The target is small ribosomal subunit protein bS16 from Wigglesworthia glossinidia brevipalpis.

Target sequence: MVIIRLSRKGSKNKPFYQIVASDNRKPRDGKFIEKLGFFNPISIEKSKKIFIKTDRINLWMSKGAKLSDRVKNLLHKYKK

Starting antibody Fv, numbered sequentially along each chain: VH: EVQLVQSGAEVKKPGESLKISCKGSGYTFTDYVIGWVRQMPGKGLEWMGDILPKYDMKTYSEKFKVQVTISADKSISTAYLQWSSLKASDTAMYYCARMDYKRNGDNIPAFNYWGQGTLVTVSS VL: DIVMTQTPLSLSVTPGQPASISCRSSQSLLFLFGFTNLHWYLQKPGQSPQLLIYKVSNRASGVPDRFSGSGSGTDFTLKISRVEAEDVGVYYCSQHYYSSLTFGQGTKVEIK

Folding the sequences together gives this model.
């Protein structure tokens, strides 16, 4: 089953996340299938804070992919 | 050039099994959704289901999910539609079609490339 | 299932005149991020279907600009500004909302 989740890429004091499609049958934070965007929580400027490939998310969800709770909350806060 | 070439017409009897094929060429077969669409004689189009071959991810119409099996063989860039036991009501034209969901660039989330169709006739 | 209802089911048009086909969905097709996967296909006599319009208003490659799509929510329209002989066939709208994909009944367009 494919899940759309955050993947941490930043340092301990400078968090940065990729938004990824991953197979939940594999170890967490392991290989992902596709990068779908990013989330930089410390950025003040919205254009540098979040980016989402919305067409690709639509494709994955049409194939049964689920959003993680963190991605759901993120999309609710920043995208409508 | 993107092409979808389907297997030839079939004449079958009720109760027989059947597997028809759709071979894709001119693109990276595993990266794109291939769907199957039925058209009964004189009727409209009906989506049966689709597959994303790279991950063997399938979606079926509720009407068809217990009637057919969709599969793909990535090694020969071929998608399949299969019945275990045909009925006379399965007489129809069957199309395969590709959605143009690209990994990069503009996406066309619709069937932009179509096979030529496979006519299946089921009669006693 | 999302039902797509087309009107009219048959249309006879004088060459050079406009044509308009309506497609209504049984529920809103508005998806995440404002997407609406409402598409139009043409099946010419004896041929496989071909994509005309995707995501409501975008013309597919090679489709003449006399074809245009519009609409939102549940009501969508395909317009042909000047019908030509090569435009005869059956027009289908379709939707793709989550794992649901359905076609309308089709609208047969003929030349008078």
């Amino acid at each position: 089953m494919v899940i759309i989740r955050l993947s941490r890429k930043g340092s301990k004091n400078k968090p940065f996340y990729q938004i990824v499609a991953s197979d939940n049958r594999k170890p967490r934070d392991g290989k992902f299938i596709e990068k779908l965007g990013f989330f930089n929580p410390i950025s003040i400027e919205k254009s540098k804070k979040i980016f989402i490939k919305t067409d690709r998310i639509n494709l994955w969800m049409s194939k049964g992919a689920k959003l993680s709770d963190r991605v759901k909350n993120l999309l609710h806060k920043y995208k409508k | 050039e993107v092409q979808l070439v389907q297997s030839g017409a079939e004449v079958k009897k009720p109760g027989e099994s059947l597997k028809i094929s759709c071979k894709g060429s001119g693109y990276t077969f595993t990266d794109y959704v291939i769907g199957w669409v039925r058209q009964m004689p004189g009727k409209g189009l009906e989506w049966m289901g689709d597959i994303l071959p790279k991950y063997d991810m399938k979606t079926y119409s509720e009407k068809f999910k217990v009637q057919v099996t969709i599969s793909a063989d990535k090694s020969i860039s071929t998608a399949y539609l299969q019945w275990s036991s045909l009925k006379a009501s399965d007489t129809a034209m069957y199309y395969c079609a590709r959605m143009d969901y690209k990994r990069n660039g503009d996406n066309i989330p619709a069937f932009n490339y179509w096979g030529q169709g496979t006519l299946v006739t089921v009669s006693s | 299932d999302i039902v797509m209802t087309q009107t009219p089911l048959s249309l006879s048009v004088t060459p050079g005149q406009p044509a308009s086909i309506s497609c209504r969905s049984s529920q809103s097709l508005l998806f995440l991020f404002g997407f609406t996967n409402l598409h139009w296909y043409l099946q010419k006599p004896g041929q496989s279907p071909q994509l005309l319009i995707y995501k409501v208003s975008n013309r597919a490659s090679g489709v003449p600009d006399r074809f245009s799509g519009s609409g939102s929510g549940t009501d969508f329209t395909l317009k042909i500004s000047r019908v030509e002989a090569e435009d005869v066939g059956v027009y289908y709208c379709s939707q793709h909302y989550y794992s649901s994909l359905t076609f309308g009944q089709g609208t047969k367009v003929e030349i008078k």

All structures and binding effects described here are computed predictions, not experimental measurements.

In terms of binding the target, heavy-chain Y101->G + R103->D presumably makes the antibody inferior to the starting design. In the original CDR-H3, Y101 rests against target L59 and R103 hydrogen-bonds to the backbone of target I33. Glycine removes the ring and aspartate cannot donate that bond, but the variant has no reliable modelled placement, and neither mutation can be singled out. The start remains the working design.

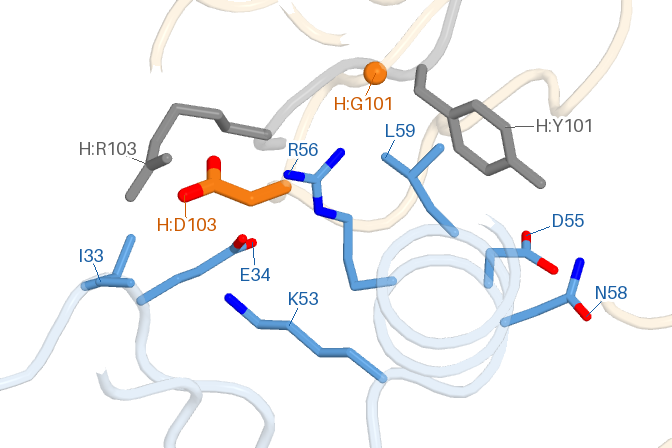
Heavy-chain Y101->G + R103->D near target I33, R56 and L59, with old side chains gray, new ones orange and target residues blue. Here and below, any dashes link polar atoms that lie close in one sampled model; the text follows the consensus of the predictions, so the two can differ.

Light-chain S99->Q is predicted to favor complex formation. The short CDR-L3 serine only grazes target S62, whereas glutamine reaches target K63 and G64, where a helix gives way to a loop. That reach may help, as may new contacts from heavy-chain Y101 to target K63 and from heavy-chain N107 to target L59. The mutation joins the working design.

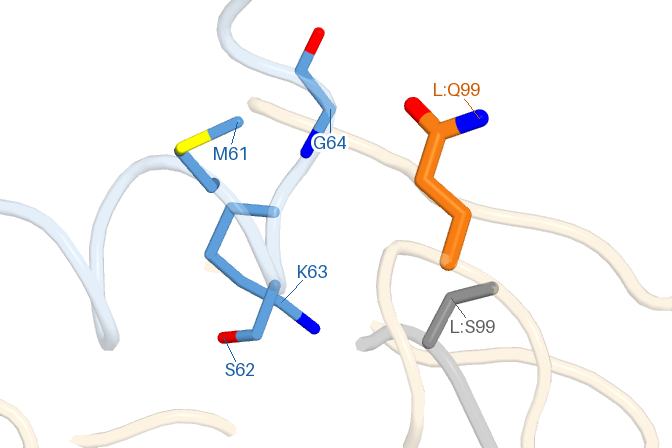
Light-chain S99->Q beside target S62, K63 and G64.

In this model, heavy-chain Y101->L appears to leave the antibody no better or worse at binding. Tyrosine lies against target R56, L59, W60 and K63 and makes hydrogen bonds there, while leucine simply touches D55 and L59. New hydrogen bonds elsewhere, including those from heavy-chain R103 and N104 to target K53, may offset the loss. The working design keeps tyrosine.

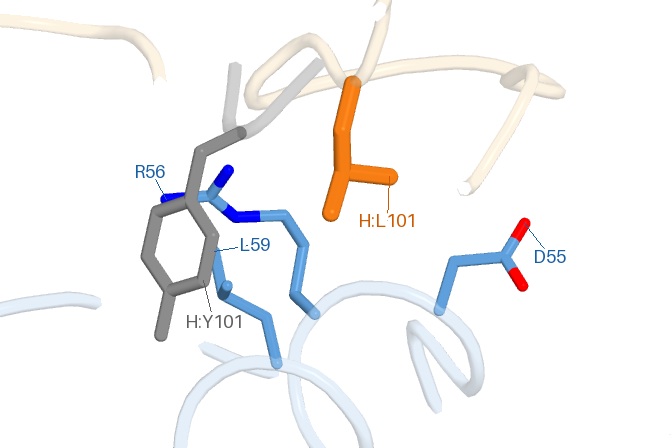
Heavy-chain Y101->L near target D55, R56 and L59, with the old antibody superimposed on the new pose.

Against the working design, heavy-chain T59->E is predicted to bind more weakly. This CDR-H2 threonine only brushes target K63, and glutamate lies against the lysine without forming the salt bridge their charges suggest. Meanwhile, heavy-chain Y101 loses target W60 and K63, and the heavy-chain K102 backbone loses its hydrogen bond to target R56. Placing an unpaired charge in the interface may be the cost, and threonine stays.

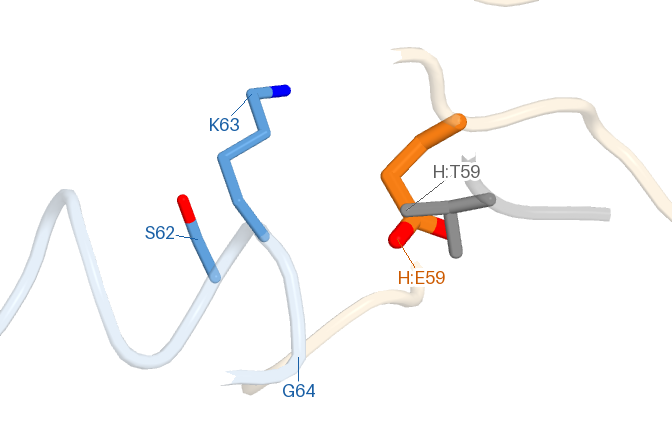
Heavy-chain T59->E beside target S62, K63 and G64.

In the presence of heavy-chain P109->W + light-chain H96->S, modelled binding appears greatly diminished. Beforehand, the CDR-H3 proline skims target L59 and the CDR-L3 histidine meets target S62. Tryptophan may crowd the site while serine removes support, but without a dependable structure for this variant, both ideas are conjecture. Neither mutation is kept.

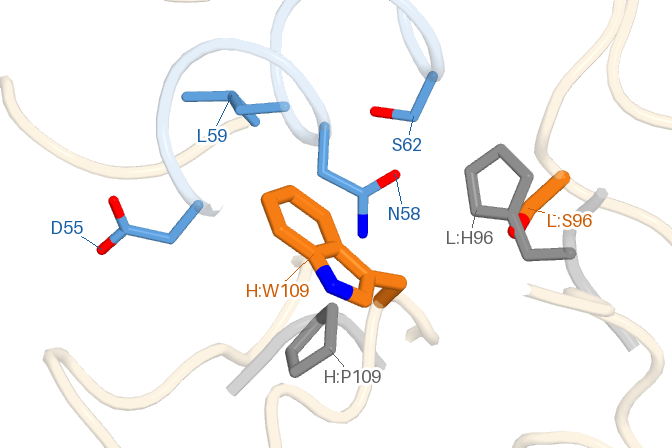
Heavy-chain P109->W + light-chain H96->S near target N58, L59 and S62.

After heavy-chain N107->S, predicted binding improves. Asparagine leans on target L59, whereas the smaller serine sits against target D55 and hydrogen-bonds to it. A compact hydroxyl plausibly suits this polar part of the helix, even though heavy-chain Y101 gives up target W60 and K63. Serine is carried forward.

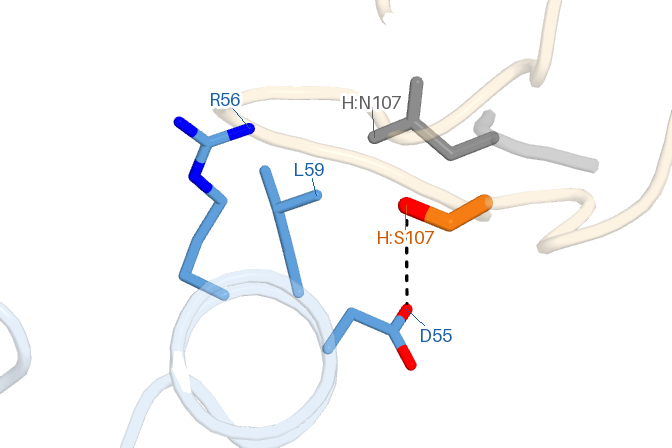
Heavy-chain N107->S beside target D55, R56 and L59.

Heavy-chain T59->I + light-chain F33->M is expected to bind on par with the working design. Isoleucine replaces the threonine's current hydrogen bond to target K63 with nonpolar contact, and heavy-chain V33 also reaches that lysine as light-chain Q99 leaves it. In CDR-L1, methionine keeps the phenylalanine's contacts with target T54 and L75 but loses I52 and I57. Gains and losses may cancel, and the pair is set aside.

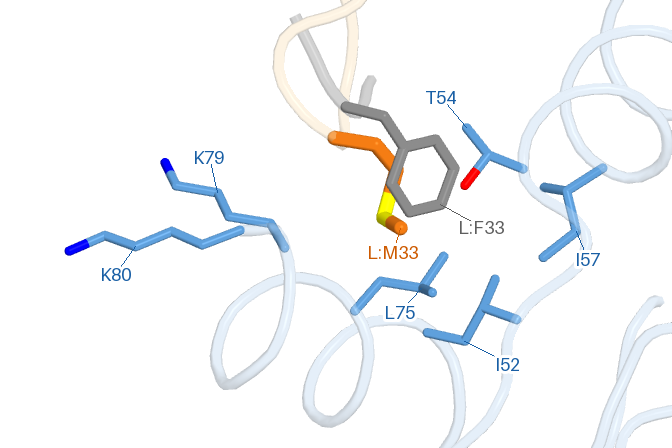
Light-chain F33->M among target I52, T54, I57 and L75.

Heavy-chain P109->L likely leaves modelled complex formation unaffected. Proline has no lasting contact here, while leucine reaches the hydrophobic side chain of target L59. Nearby, heavy-chain S107 switches its hydrogen bond from target D55 to N58. The added contact brings no clear benefit, so the working design is unchanged.

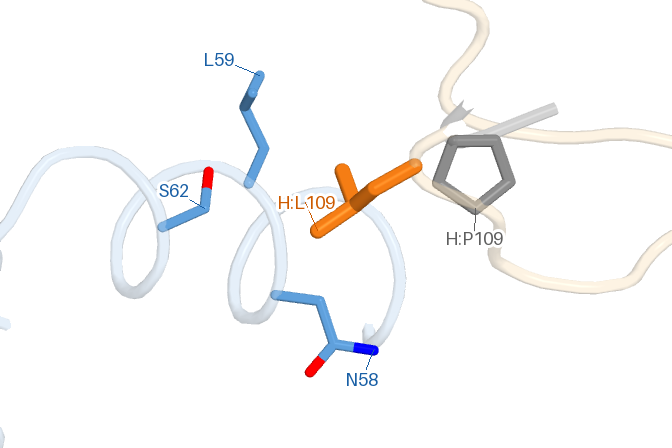
Heavy-chain P109->L beside target N58, L59 and S62.

In this model, heavy-chain M57->V + P109->L + light-chain F31->Y + F35->N appears to leave the antibody better at binding. On the heavy chain, V57 retains target W60 and K63 but loses V2, and L109 again meets target L59. On the light chain, Y31 keeps target N58 but loses M61, while N35 trades the ring's contact with target T54 for a faint one with N58.

Heavy-chain Y101 also gains target R56, and heavy-chain K102 gains target D55. Since the mutated positions mostly shed contacts, a better seating of CDR-H3 may explain the result. No single mutation earns the credit, and all four enter the working design.

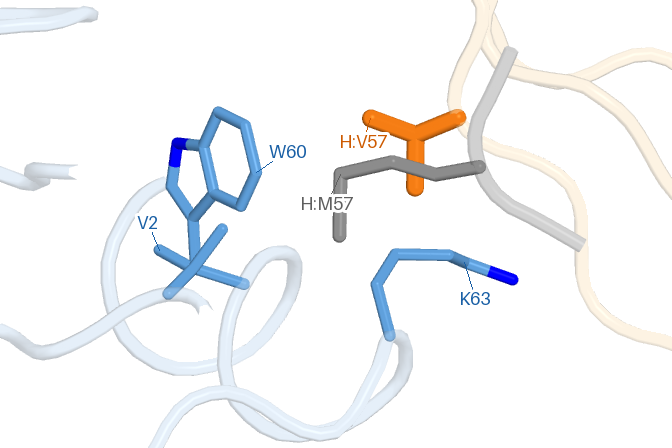
Heavy-chain M57->V beside target V2, W60 and K63.

Compared with the working design, heavy-chain S107->N + light-chain L32->G + Y98->F + Q99->S gives weaker predicted binding. Asparagine exchanges the serine's hydrogen bond to target N58 for bonds to T54 and the D55 backbone. Light-chain F98 still touches target M61, but G32 loses the leucine's hold on that residue, and S99 falls short of target K63 and G64. Light-chain Y31 also leaves target N58. Thinner light-chain coverage may outweigh the new bonds, and the variant is dropped.

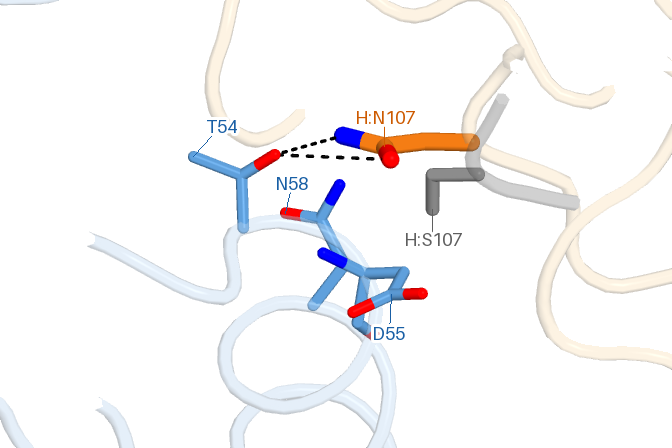
Heavy-chain S107->N beside target T54, D55 and N58.

With light-chain N35->H, computed binding appears unaffected. Asparagine and histidine both make only glancing contact with target N58, suggesting that this CDR-L1 position now lies at the margin of the interface. Asparagine stays.

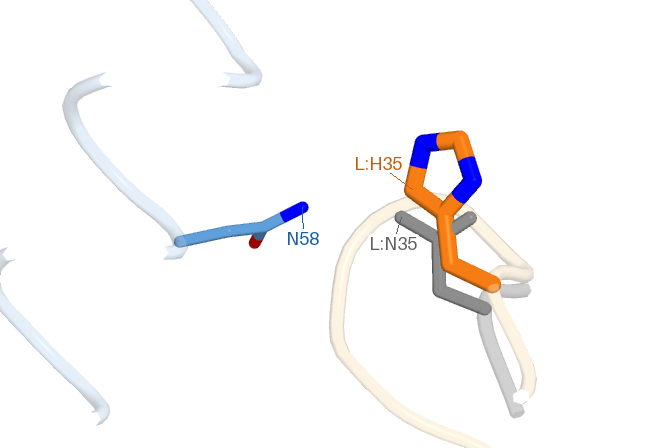
Light-chain N35->H beside target N58.

After light-chain Q99->H, predicted binding is reduced. Glutamine lies along target K63 and G64, whereas histidine merely skims M61, S62 and G64. The stiffer ring may fit the helix end less well than a flexible amide, although heavy-chain L109 gains contact with target S62. Glutamine is retained.

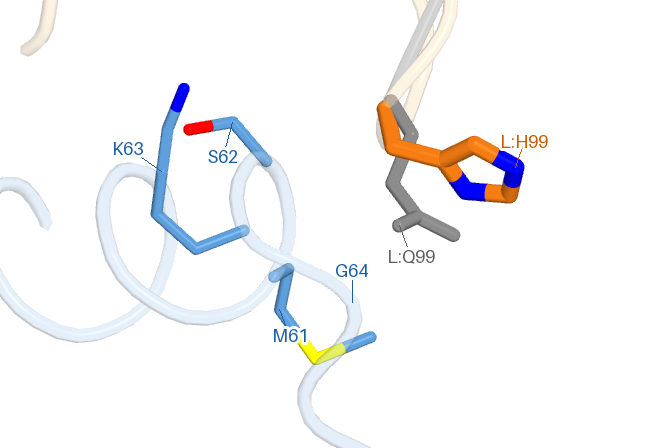
Light-chain Q99->H near target M61, S62, K63 and G64.

In terms of predicted binding, heavy-chain Y55->D + Y101->V makes the antibody far inferior to the working design. In CDR-H2, Y55 covers target I33 and W60 and hydrogen-bonds to target E34. Aspartate keeps only W60 and may be repelled by the glutamate. Valine at 101 retains target L59 but loses D55 and R56, while heavy-chain K102 and S107 lose their links to target D55 and N58, respectively. Removing both rings probably strips away too much contact surface, and both tyrosines stay.

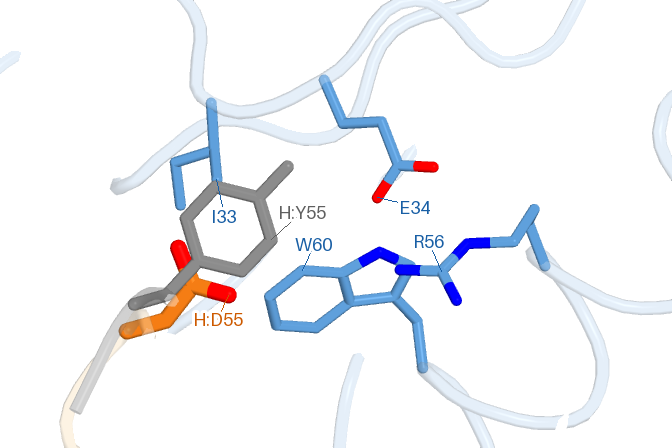
Heavy-chain Y55->D among target I33, E34, R56 and W60.

Light-chain Q99->S is expected to leave complex formation about the same. Serine gives up the fuller contact with target K63 and G64, and heavy-chain L109 gains target S62. Glutamine's earlier advantage therefore seems to depend on the surrounding design. Histidine makes much the same contacts as serine yet fares worse, a difference the contacts do not explain. The working design keeps glutamine.

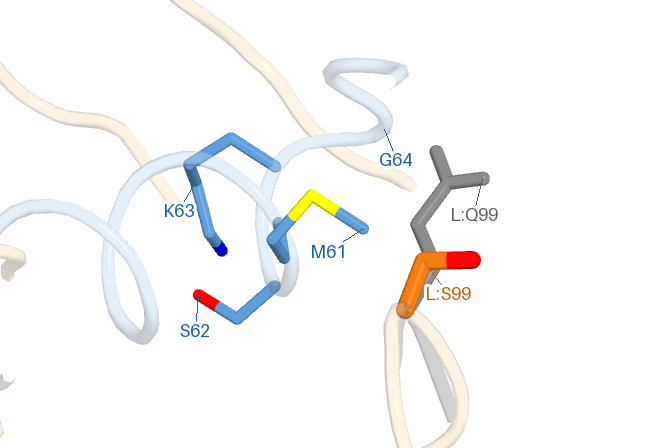
Light-chain Q99->S near target M61, S62, K63 and G64.

In this model, heavy-chain K102->N appears to leave the antibody worse at binding. Lysine rests against target D55, which the shorter, neutral asparagine hardly reaches. Neighboring heavy-chain Y101 also loses target D55, R56 and L59, so the long, positive side chain may help hold CDR-H3 beside this acidic spot. Lysine stays.

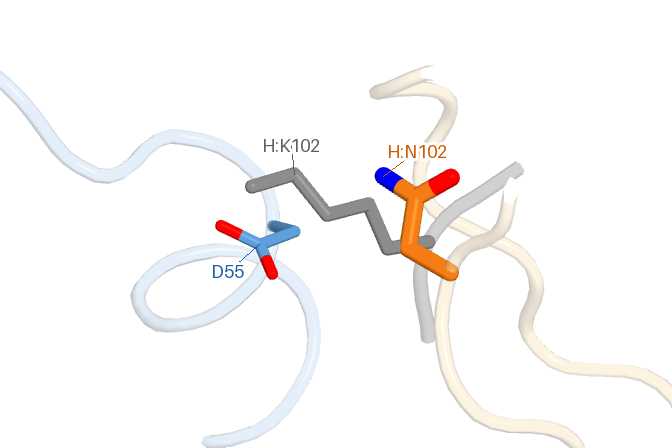
Heavy-chain K102->N beside target D55.

Against the working design, light-chain H96->N + Y98->F is predicted to bind far more weakly. Before mutation, H96 lightly touches target S62 and Y98 rests on target M61. The variant cannot be placed on the target with confidence, so its contacts offer no explanation. Both variants that replace H96 fare very poorly, hinting at a structural role, but neither changes it alone. The pair is discarded.

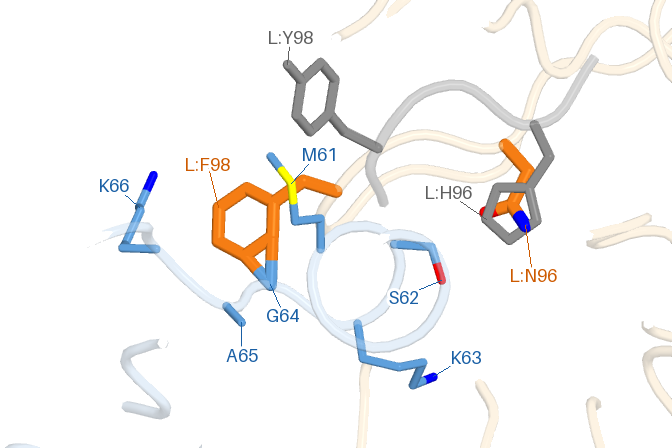
Light-chain H96->N + Y98->F near target M61, S62 and K63.

In the presence of heavy-chain V57->M + light-chain N37->F, modelled binding appears enhanced. Methionine touches target W60 and K63, as valine does. In CDR-L1, phenylalanine reaches target N58 from a position that had no stable contact. Heavy-chain L109 also gains target N58, and light-chain Y31 and L32 gain target M61 and L75, respectively. The pair may tighten the fit around the helix, although the two contributions cannot be separated. Both are carried forward.

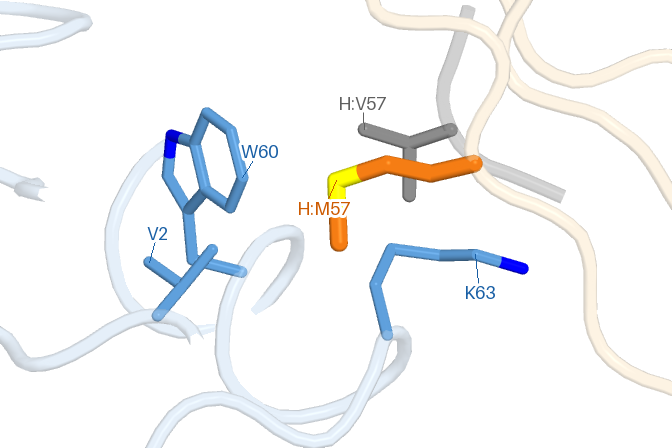
Heavy-chain V57->M beside target V2, W60 and K63.

After heavy-chain M57->I, predicted binding is essentially unchanged. Isoleucine preserves the contacts with target W60 and K63, and heavy-chain V33 also meets that lysine. The site seems to accept either flexible or branched hydrophobic side chains, and methionine stays.

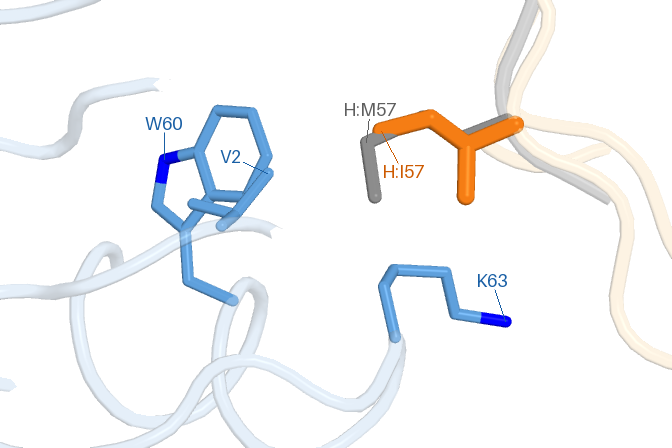
Heavy-chain M57->I beside target V2, W60 and K63.

The best design overall carries heavy-chain N107->S + P109->L and light-chain F31->Y + F35->N + N37->F + S99->Q. It is predicted to bind far better than the start, and its interface is modelled with confidence.

Final sequence: VH: EVQLVQSGAEVKKPGESLKISCKGSGYTFTDYVIGWVRQMPGKGLEWMGDILPKYDMKTYSEKFKVQVTISADKSISTAYLQWSSLKASDTAMYYCARMDYKRNGDSILAFNYWGQGTLVTVSS VL: DIVMTQTPLSLSVTPGQPASISCRSSQSLLYLFGNTFLHWYLQKPGQSPQLLIYKVSNRASGVPDRFSGSGSGTDFTLKISRVEAEDVGVYYCSQHYYQSLTFGQGTKVEIK

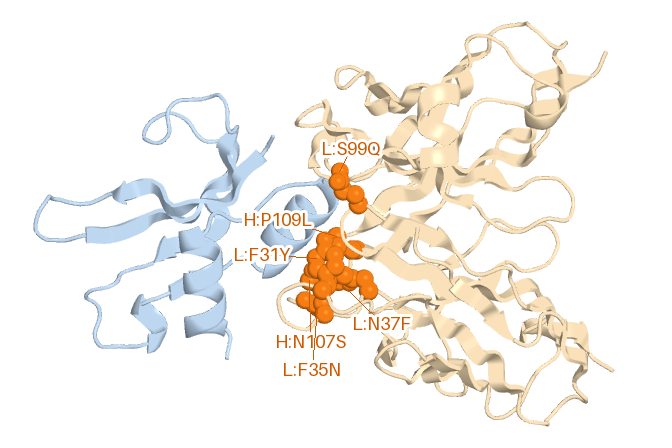
The whole final complex, with the target pale blue, the antibody pale orange and side chains that differ from the start as orange spheres.

The predictions favor an antibody that surrounds the target helix from T54 to K63 with aromatic and aliphatic side chains, supported by well-placed polar groups. In heavy-chain CDR-H2, this means aromatic Y55 over target I33 and W60, a hydrophobic residue at 57, and D50 and T59 offering target K63 a salt bridge and a hydrogen bond. In CDR-H3, it means tyrosine or leucine at 101 against target L59, lysine at 102 beside target D55, and a small hydroxyl at 107 near target D55 and N58. Heavy-chain L109 adds contact, though it is neutral when introduced alone.

On the light chain, the favored arrangement places Y31 and F37 around target N58, hydrophobic L32 and F33 against target L75, H96 at target S62, and Y98 at target M61. Glutamine at light-chain 99 reaches the helix end, though serine can match it in some backgrounds. The predictions argue against glutamate at heavy-chain 59, asparagine at heavy-chain 102 and histidine at light-chain 99, and most strongly against combinations that replace light-chain H96 or remove the rings of heavy-chain Y55 and Y101 together.